Side-chain changes in an antibody Fv directed at a Paenibacillus HNH endonuclease

This site asks a binder to cover nonpolar side chains while also satisfying the acidic groups and exposed backbone that lie among them. Burying a greasy patch is generally favorable, but burying a polar group without a partner is costly. The target is an HNH endonuclease from Paenibacillus, possibly a single domain of it, and the binder is an antibody Fv. All structures and binding effects described here are computed, and none has been measured.

Target sequence: MDPSEDRCECCGRSGVETTIHHLTPKEYGGVKLPTALLCIPCHRHIHHLFTNKQLIDLELTTISALQLNPAMQSFIRWIRKTPPGTIPKSRKSRNVRRRR

Starting Fv: VH: EVQLQESGPSLVKPSQTLSLTCSVTGDSISYHQWSWIRKFPGNKLEYMGYILNERSRYYHPSLKSRISITRDTSKNQYYLQLNSVTTEDTATYYCARILEGYWGQGTSVTVSS VL: DIVLTQSPATLSVTPGDSVSLSCRASQSVGAYLHWYQQKSHESPRLLIKYASNLVSGIPSRFSGSGSGTDFTLSINSVETEDFGMYFCQQVLNLPYTFGGGTKLEIK

The two are predicted to dock like this:
């Protein structure tokens, strides 16, 4: 893939910085299994929502499964409205700030 | 196209071990969770468990002392063993990949003396 | 375990009728509910994922609604190939559990 065409495999936005997500968590034998390139917000949000055990138990080991998951869908709809160069705060960080 | 097919005996005696094979084509079983489900007479479905790999399995708590789910990636097969069966284990057994909706045809197993 | 109660147990209809099948959960499962069809001598066929998402290749006369504890599968204008068993399944917590089924039969 041409680096100038970076695209998040989760939210579908183009022109975003991507990081490697192991679809099967490394803790559960995913080191040499398929990966996906995700924008930083999507990658962080997956790990904010789900433990590695939950990713296994809920069958969230494919991009299509992540995209269809109800909790991820609300995040994906929201992030798709965000300009590609913006890295918004995590939901947890946003919630903590509100309580202050 | 992903296809799953169950195979094994149709009759097993009480106290014996039920052993079934799921043969998978069209995808590698090295990835993803692969499940066993059974359907009792009277249309009651029970999720029995899954295998991801040798480090990660799930077994239904009521079966945990008797069930084993294993795989052989070189044959692209995964297996169900259910020890010490009784007539209450009489059911149609399915292998499945749940979220994608891939199910085998099912294999009918009767536990009888 | 989360218990799913389906009603009615049997529903007799004429082709062309529109019907609704109910699934009620003993506790909230959010949107984490699937619907299946199973005809005689066939494996279960996944119709609806996560309460309302129609699976590719399933006719649009099928739809799902609900969240929390009350869920409905609707079939607009039943066709002859629709007769059979229908099951709901919760996928929020292991062990996954299924409802007891609704038999849709010709009147």
């Amino acid at each position: 893939m041409d680096p100038s065409e970076d695209r998040c495999e989760c939210c579908g936005r183009s022109g975003v910085e991507t990081t490697i997500h192991h679809l099967t968590p490394k803790e559960y034998g995913g080191v040499k299994l398929p990966t996906a390139l995700l924008c930083i917000p999507c990658h962080r949000h997956i790990h904010h929502l789900f433990t590695n055990k939950q990713l296994i138990d809920l069958e969230l080991t494919t991009i299509s499964a992540l995209q269809l998951n109800p909790a991820m869908q609300s995040f994906i709809r929201w992030i798709r409205k965000t300009p590609p160069g913006t890295i918004p705060k995590s939901r947890k960080s946003r919630n903590v700030r509100r309580r202050r | 196209e992903v296809q799953l097919q169950e195979s094994g005996p149709s009759l097993v005696k009480p106290s014996q071990t039920l052993s079934l094979t799921c043969s998978v084509t069209g995808d590698s079983i090295s990835y993803h969770q692969w499940s066993w489900i059974r359907k009792f007479p009277g249309n009651k479905l029970e999720y029995m468990g899954y295998i991801l790999n040798e480090r990660s399995r799930y077994y239904h708590p009521s079966l945990k002392s008797r069930i084993s789910i294993t795989r052989d990636t070189s044959k692209n097969q995964y297996y169900l063993q259910l020890n010490s069966v009784t007539t209450e284990d009489t059911a149609t057994y399915y292998c499945a990949r749940i979220l994608e909706g891939y199910w085998g045809q099912g294999t009918s197993v009767t536990v009888s003396s | 375990d989360i218990v799913l109660t389906q009603s009615p147990a049997t529903l007799s209809v004429t082709p062309g009728d529109s019907v609704s099948l109910s699934c009620r959960a003993s506790q909230s499962v959010g949107a984490y509910l699937h619907w299946y069809q199973q005809k005689s001598h066939e494996s279960p066929r996944l119709l609806i994922k996560y309460a309302s998402n129609l699976v590719s290749g399933i006719p649009s006369r099928f739809s799902g609604s609900g969240s929390g504890t009350d869920f409905t599968l609707s079939i607009n204008s039943v066709e002859t190939e629709d007769f059979g068993m229908y099951f709901c399944q919760q996928v929020l917590n292991l062990p996954y559990t299924f409802g007891g089924g609704t038999k849709l039969e010709i009147k």

Numbering is sequential along each chain. Binder residues are marked VH or VL, and unmarked residues belong to the target. Each design is built on and compared with the incumbent, the best design so far, which is initially the starting Fv.

(1) The first design is VH L52->A/VH R97->W. The leucine, in CDR-H2, rests against target I56, and the arginine, in CDR-H3, only grazes T62. With these changes, predicted binding goes down sharply. The complex cannot be modeled with confidence, so no new contacts can be read from it. Alanine may be too short to cover I56, or tryptophan too bulky at the base of the loop.

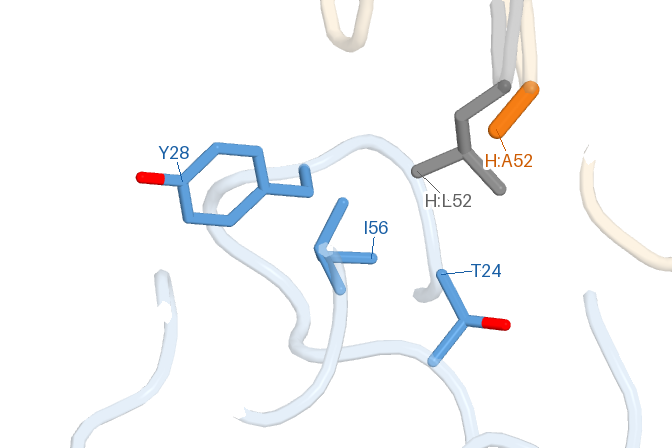
VH L52->A near target T24, Y28 and I56, with the old side chain in gray, the new one in orange and target residues in blue. Each close-up shows one of several predicted models, with close polar atoms joined by dashes; only those that persist from model to model count as bonds in the text.

(2) In VH Y50->D/VL Y50->D, two tyrosines become aspartates. The VH ring lies against I56 and D57 and hydrogen bonds to D57, while the VL ring covers L68 and P70. The pair appears in the model to impair binding severely, and no reliable pose emerges. Plausibly, both sites lose nonpolar cover, and an acid next to D57 adds repulsion.

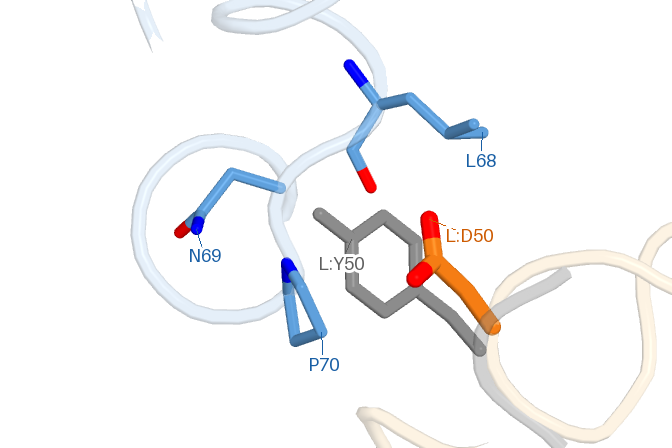
VL Y50->D, overlaid on the incumbent's pose, with target L68, N69 and P70.

(3) VH Y50->F/VL Y50->E revisits the same tyrosines, removing the VH hydroxyl at D57 and replacing the VL ring over L68 and P70. The binder is predicted to underperform the incumbent by a wide margin, and its placement is uncertain. A carboxylate would be a poor partner for leucine and proline, although the lost hydroxyl could also contribute.

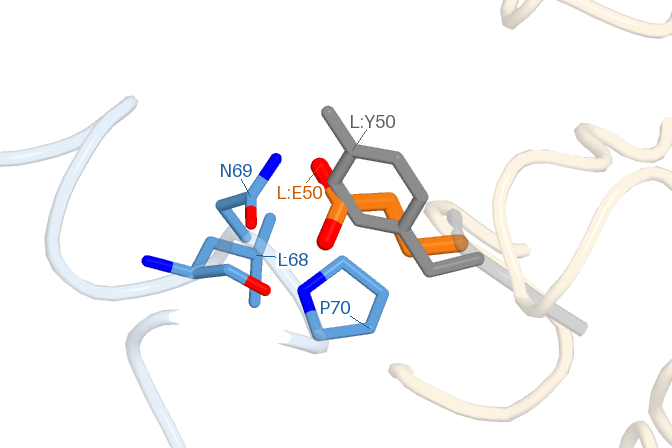
VL Y50->E, overlaid on the incumbent's pose, with target L68, N69 and P70.

(4) VH L99->H is a single change in CDR-H3. The leucine side chain contacts E59 and A65, and its backbone hydrogen bonds to E59. Computed binding falls steeply, leaving no dependable structure. The polar imidazole may cover this surface poorly without finding a hydrogen bond to compensate.

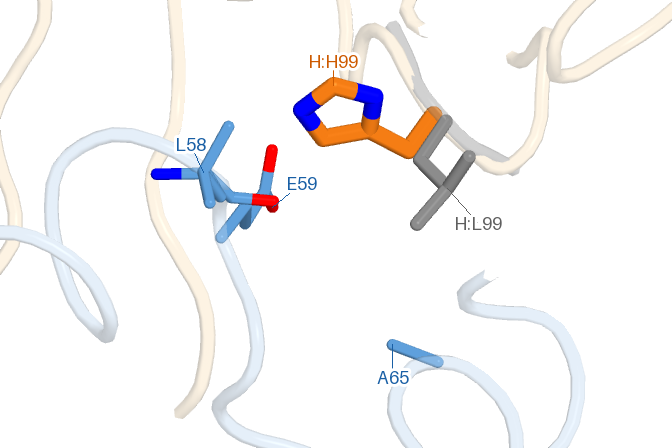
VH L99->H with target L58, E59 and A65.

(5) VL Y32->L/VL Y50->F alters two tyrosines that meet P70, the second of which also contacts L68. These changes appear to weaken modeled binding greatly, and the binding geometry is unresolved. Aromatic rings pack well against proline, so losing the ring at VL 32 is one possible cause, and losing the two hydroxyls is another.

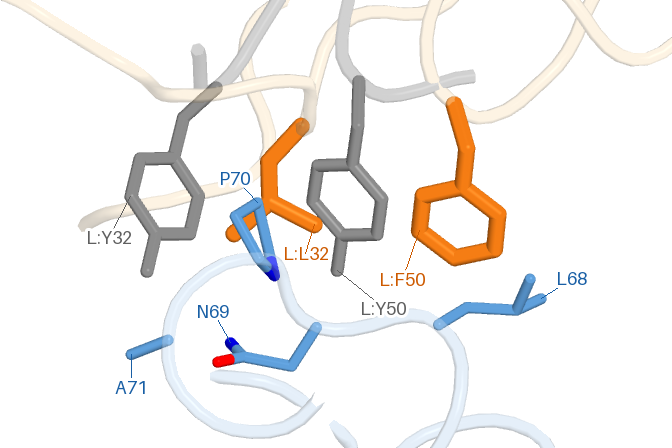
VL Y32->L/VL Y50->F with target L68, N69, P70 and A71.

(6) VL K49->E/VL L92->M changes a framework lysine that leans on L68 and a CDR-L3 leucine that skims L58. This binder is expected to fall far short of the incumbent, and it has no well-defined pose. Lysine offers L68 a long hydrocarbon stem, whereas glutamate is shorter and reverses the charge. That seems the likelier cause, but neither change is tested alone.

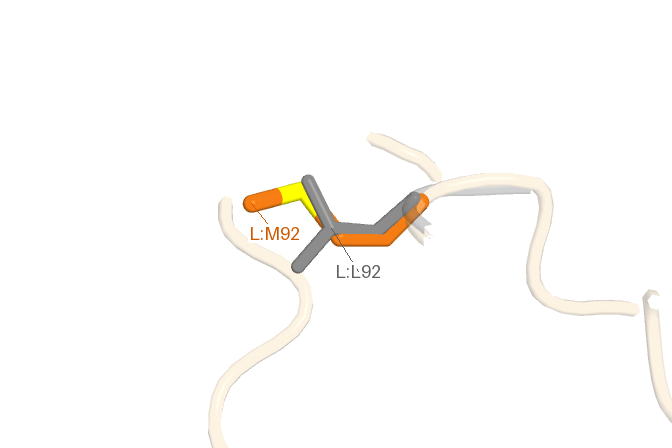
VL L92->M, overlaid on the incumbent's pose, with no target residue close enough to be drawn.

(7) VH Y50->S shrinks the residue that contacts I56 and hydrogen bonds to D57. Predicted binding goes down. Serine makes no lasting contact with the target. VH Q33 also loses its hydrogen bond to T61, and VH L99 loses both its backbone bond to E59 and its contact with A65. A large ring here probably helps seat the neighboring loops as well as covering I56.

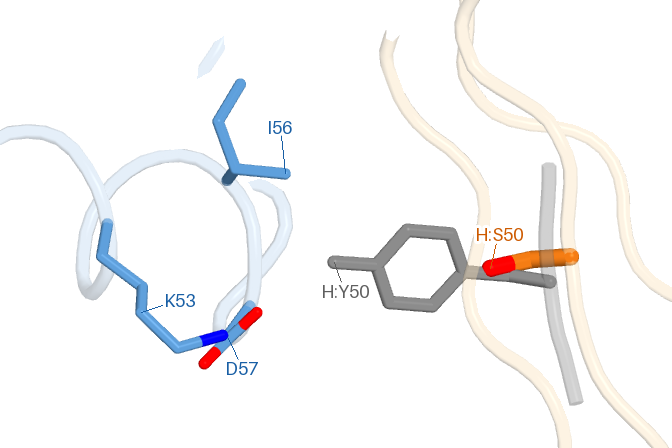
VH Y50->S with target K53, I56 and D57.

(8) VH L99->Y puts a phenol in place of the leucine that contacts E59 and A65. The change appears in the model to enhance binding, and this design becomes the incumbent. Tyrosine keeps both contacts and the backbone bond to E59, and adds a hydrogen bond to the backbone of S64. Compared with histidine in design 4, it offers a broader nonpolar face and a longer reach, which may explain the difference.

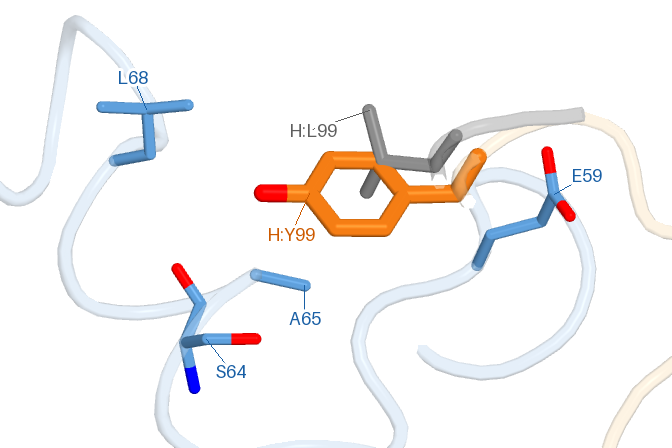
VH L99->Y with target E59, S64, A65 and L68.

(9) VH Y50->W/VH S56->T enlarges two CDR-H2 residues, the tyrosine at I56 and D57 and a serine that touches Y28. The binder is predicted to outperform the incumbent, and both changes are carried forward. Tryptophan lies against I56 without bonding to D57, and threonine stays on Y28. VL Y32 gains contact with L58, while VH Q33 loses its bond to T61. Added nonpolar bulk may outweigh the lost hydrogen bonds, though the gain cannot be assigned to either change.

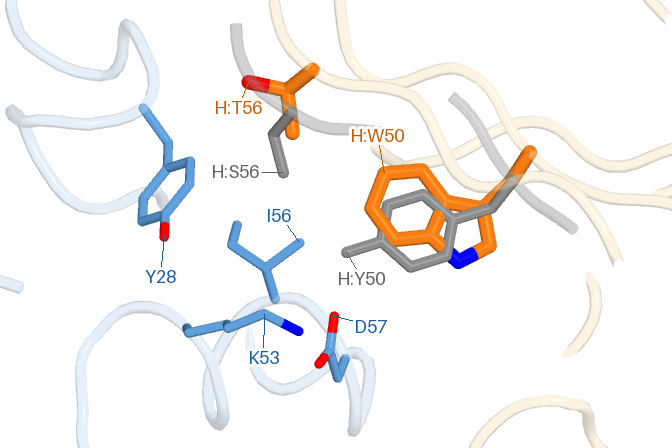
VH Y50->W/VH S56->T with target Y28, K53, I56 and D57.

(10) VH L52->Q replaces the leucine seen against I56 with an amide of similar size. Computed binding drops markedly, and the pose becomes unreliable. Because this change stands alone, it shows that the position matters. Together with the alanine in design 1, it suggests a need for both bulk and nonpolar character.

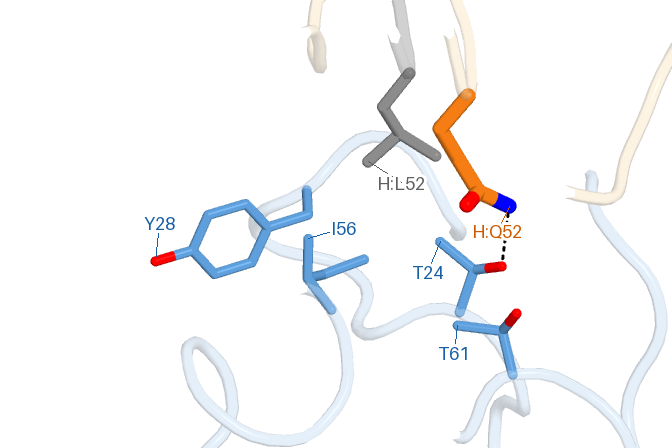
VH L52->Q with target T24, Y28, I56 and T61.

(11) VH Y99->D/VL Y96->F changes the tyrosine covering E59 and A65 and a CDR-L3 tyrosine that hydrogen bonds to the backbone of D57. The modeled effect is a large loss of binding. The aspartate sits close to the like-charged E59, and phenylalanine only brushes D57 and E59. VH Y47 gains a hydrogen bond to E59, but VL Y32 leaves L58. Repulsion, lost packing and the missing hydroxyl may all contribute.

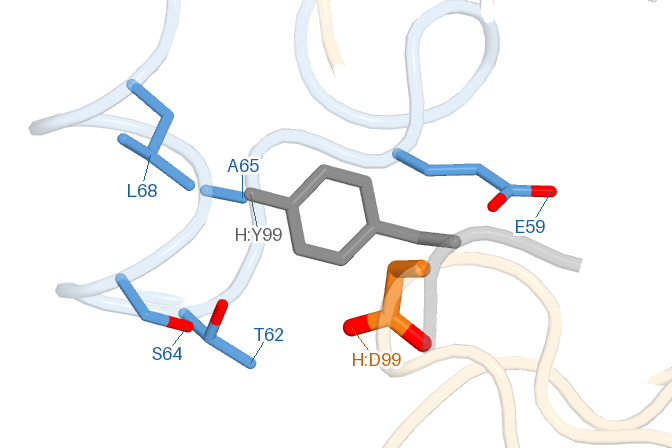
VH Y99->D with target E59, T62, S64, A65 and L68.

(12) VL Y32->F/VL L94->P affects a tyrosine that now contacts L58 and P70 and hydrogen bonds to N69, along with a leucine that rests on D57. In prediction, the binder trails the incumbent badly and yields no trustworthy pose. Phenylalanine cannot make the side-chain bond to N69, and proline may distort CDR-L3. Both VL Y32 variants lack the hydroxyl, but each comes with a second change.

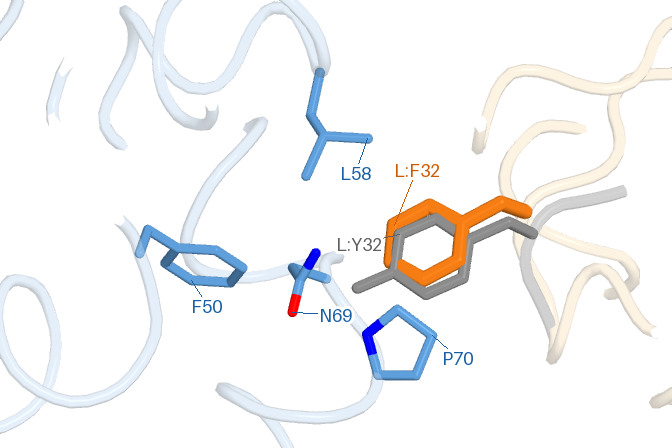
VL Y32->F with target F50, L58, N69 and P70.

(13) In VH Q33->H/VL Y96->K, the CDR-H1 glutamine contacts I56 and E59 and bonds to the I56 backbone, while the tyrosine bonds to the D57 backbone. Predicted binding goes up, and this design becomes the incumbent. Histidine keeps the I56 backbone bond and the E59 contact. Lysine keeps the D57 backbone bond and adds a salt bridge to E59. Elsewhere, VH Y31 gains contact with T62, VH R55 with G29, and VH T56 bonds to the Y28 backbone. Charge pairing is a plausible source of the gain, but the histidine may share in it.

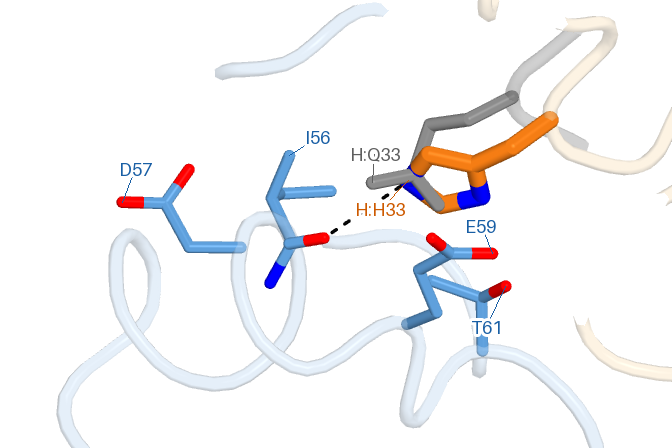
VH Q33->H with target I56, D57, E59 and T61.

(14) VH N53->L/VL Y50->K replaces an asparagine bonded to the Y28 backbone and the tyrosine spanning L68, N69 and P70. The pair appears to impair modeled binding heavily, and the complex is poorly defined. Leucine has no side-chain hydrogen bonding group, and lysine lacks a flat face to lay over the proline. Either loss could be responsible.

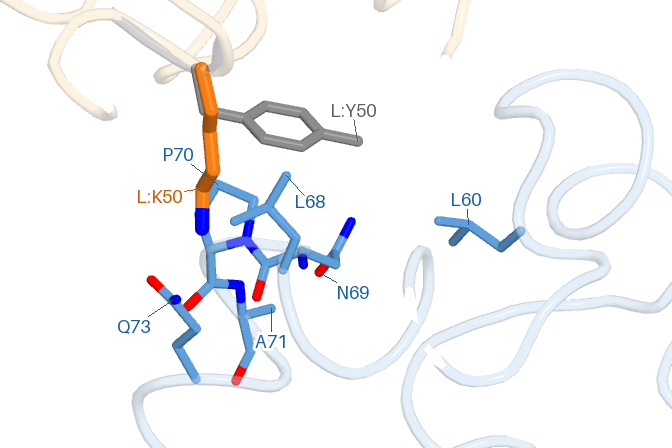
VL Y50->K, overlaid on the incumbent's pose, with target L60, L68, N69, P70, A71 and Q73.

(15) VH T56->R/VL A31->T enlarges the threonine that contacts Y28 and bonds to its backbone, and a CDR-L1 alanine that sits against P70. The binder is computed to rank well below the incumbent. Arginine contacts Y28 and I56 and forms a salt bridge with D57, but it loses the Y28 backbone bond and approaches the positive target K53. The new threonine scarcely meets P70, and VL K96 loses its bond to the D57 backbone. The added salt bridge apparently does not repay these costs.

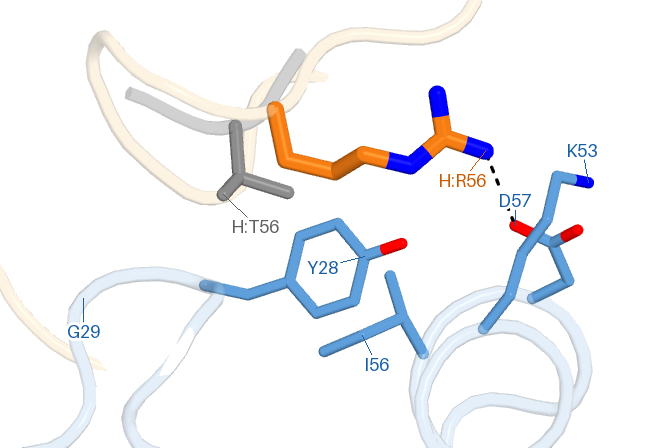
VH T56->R with target Y28, G29, K53, I56 and D57.

(16) VL K96->L removes the amine that pairs with E59 and bonds to the D57 backbone. Expected binding goes down. Leucine holds no consistent contact with the target, and a new contact between VH Y31 and T61 does not make up the loss. This single change supports a polar role for VL 96, although it does not separate the salt bridge from the hydrogen bond.

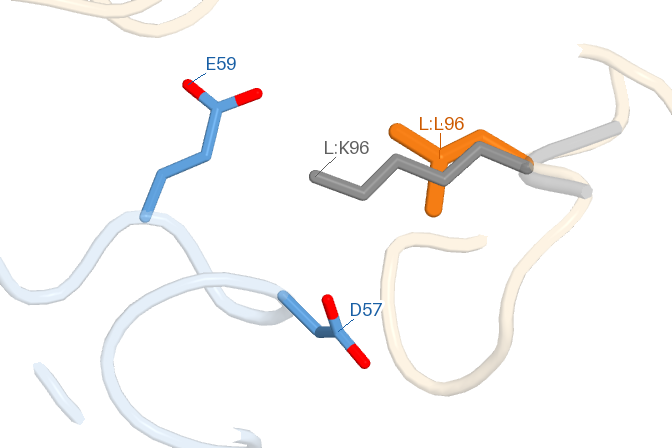
VL K96->L with target D57 and E59.

The best design overall is design 13, which carries VH Q33->H/VH Y50->W/VH S56->T/VH L99->Y/VL Y96->K. It is predicted to bind far better than the starting Fv, and its interface is modeled with confidence.

Final Fv: VH: EVQLQESGPSLVKPSQTLSLTCSVTGDSISYHHWSWIRKFPGNKLEYMGWILNERTRYYHPSLKSRISITRDTSKNQYYLQLNSVTTEDTATYYCARIYEGYWGQGTSVTVSS VL: DIVLTQSPATLSVTPGDSVSLSCRASQSVGAYLHWYQQKSHESPRLLIKYASNLVSGIPSRFSGSGSGTDFTLSINSVETEDFGMYFCQQVLNLPKTFGGGTKLEIK

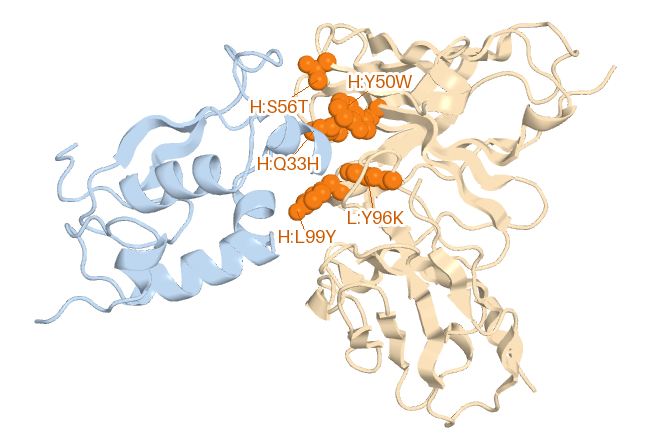
The whole final complex, with the target in pale blue, the binder in pale orange and side chains that differ from the start as orange spheres.

The predictions favor an interface centered on target I56, D57 and E59. They favor a large aromatic at VH 50 against I56, leucine at VH 52 nearby, and tyrosine at VH 99 over E59 and A65. Lysine at VL 96 serves both E59 and the D57 backbone, while VH H33 bonds to the I56 backbone and VH Y47 to E59.

On the flanks, the evidence comes from paired changes and is less certain. The Y28 backbone appears to suit compact polar side chains, here VH N53 and VH T56. The stretch from L68 to P70 appears to suit tyrosines at VL 32 and VL 50, supported by the small VL A31 and the long VL K49.

The predictions argue against shrinking VH 50, placing polar groups at VH 52, using histidine at VH 99, and making VL 96 nonpolar. They also caution against acids near D57 and E59, charged replacements for the ring over L68 and P70, and a long cation that reaches D57 only by approaching target K53.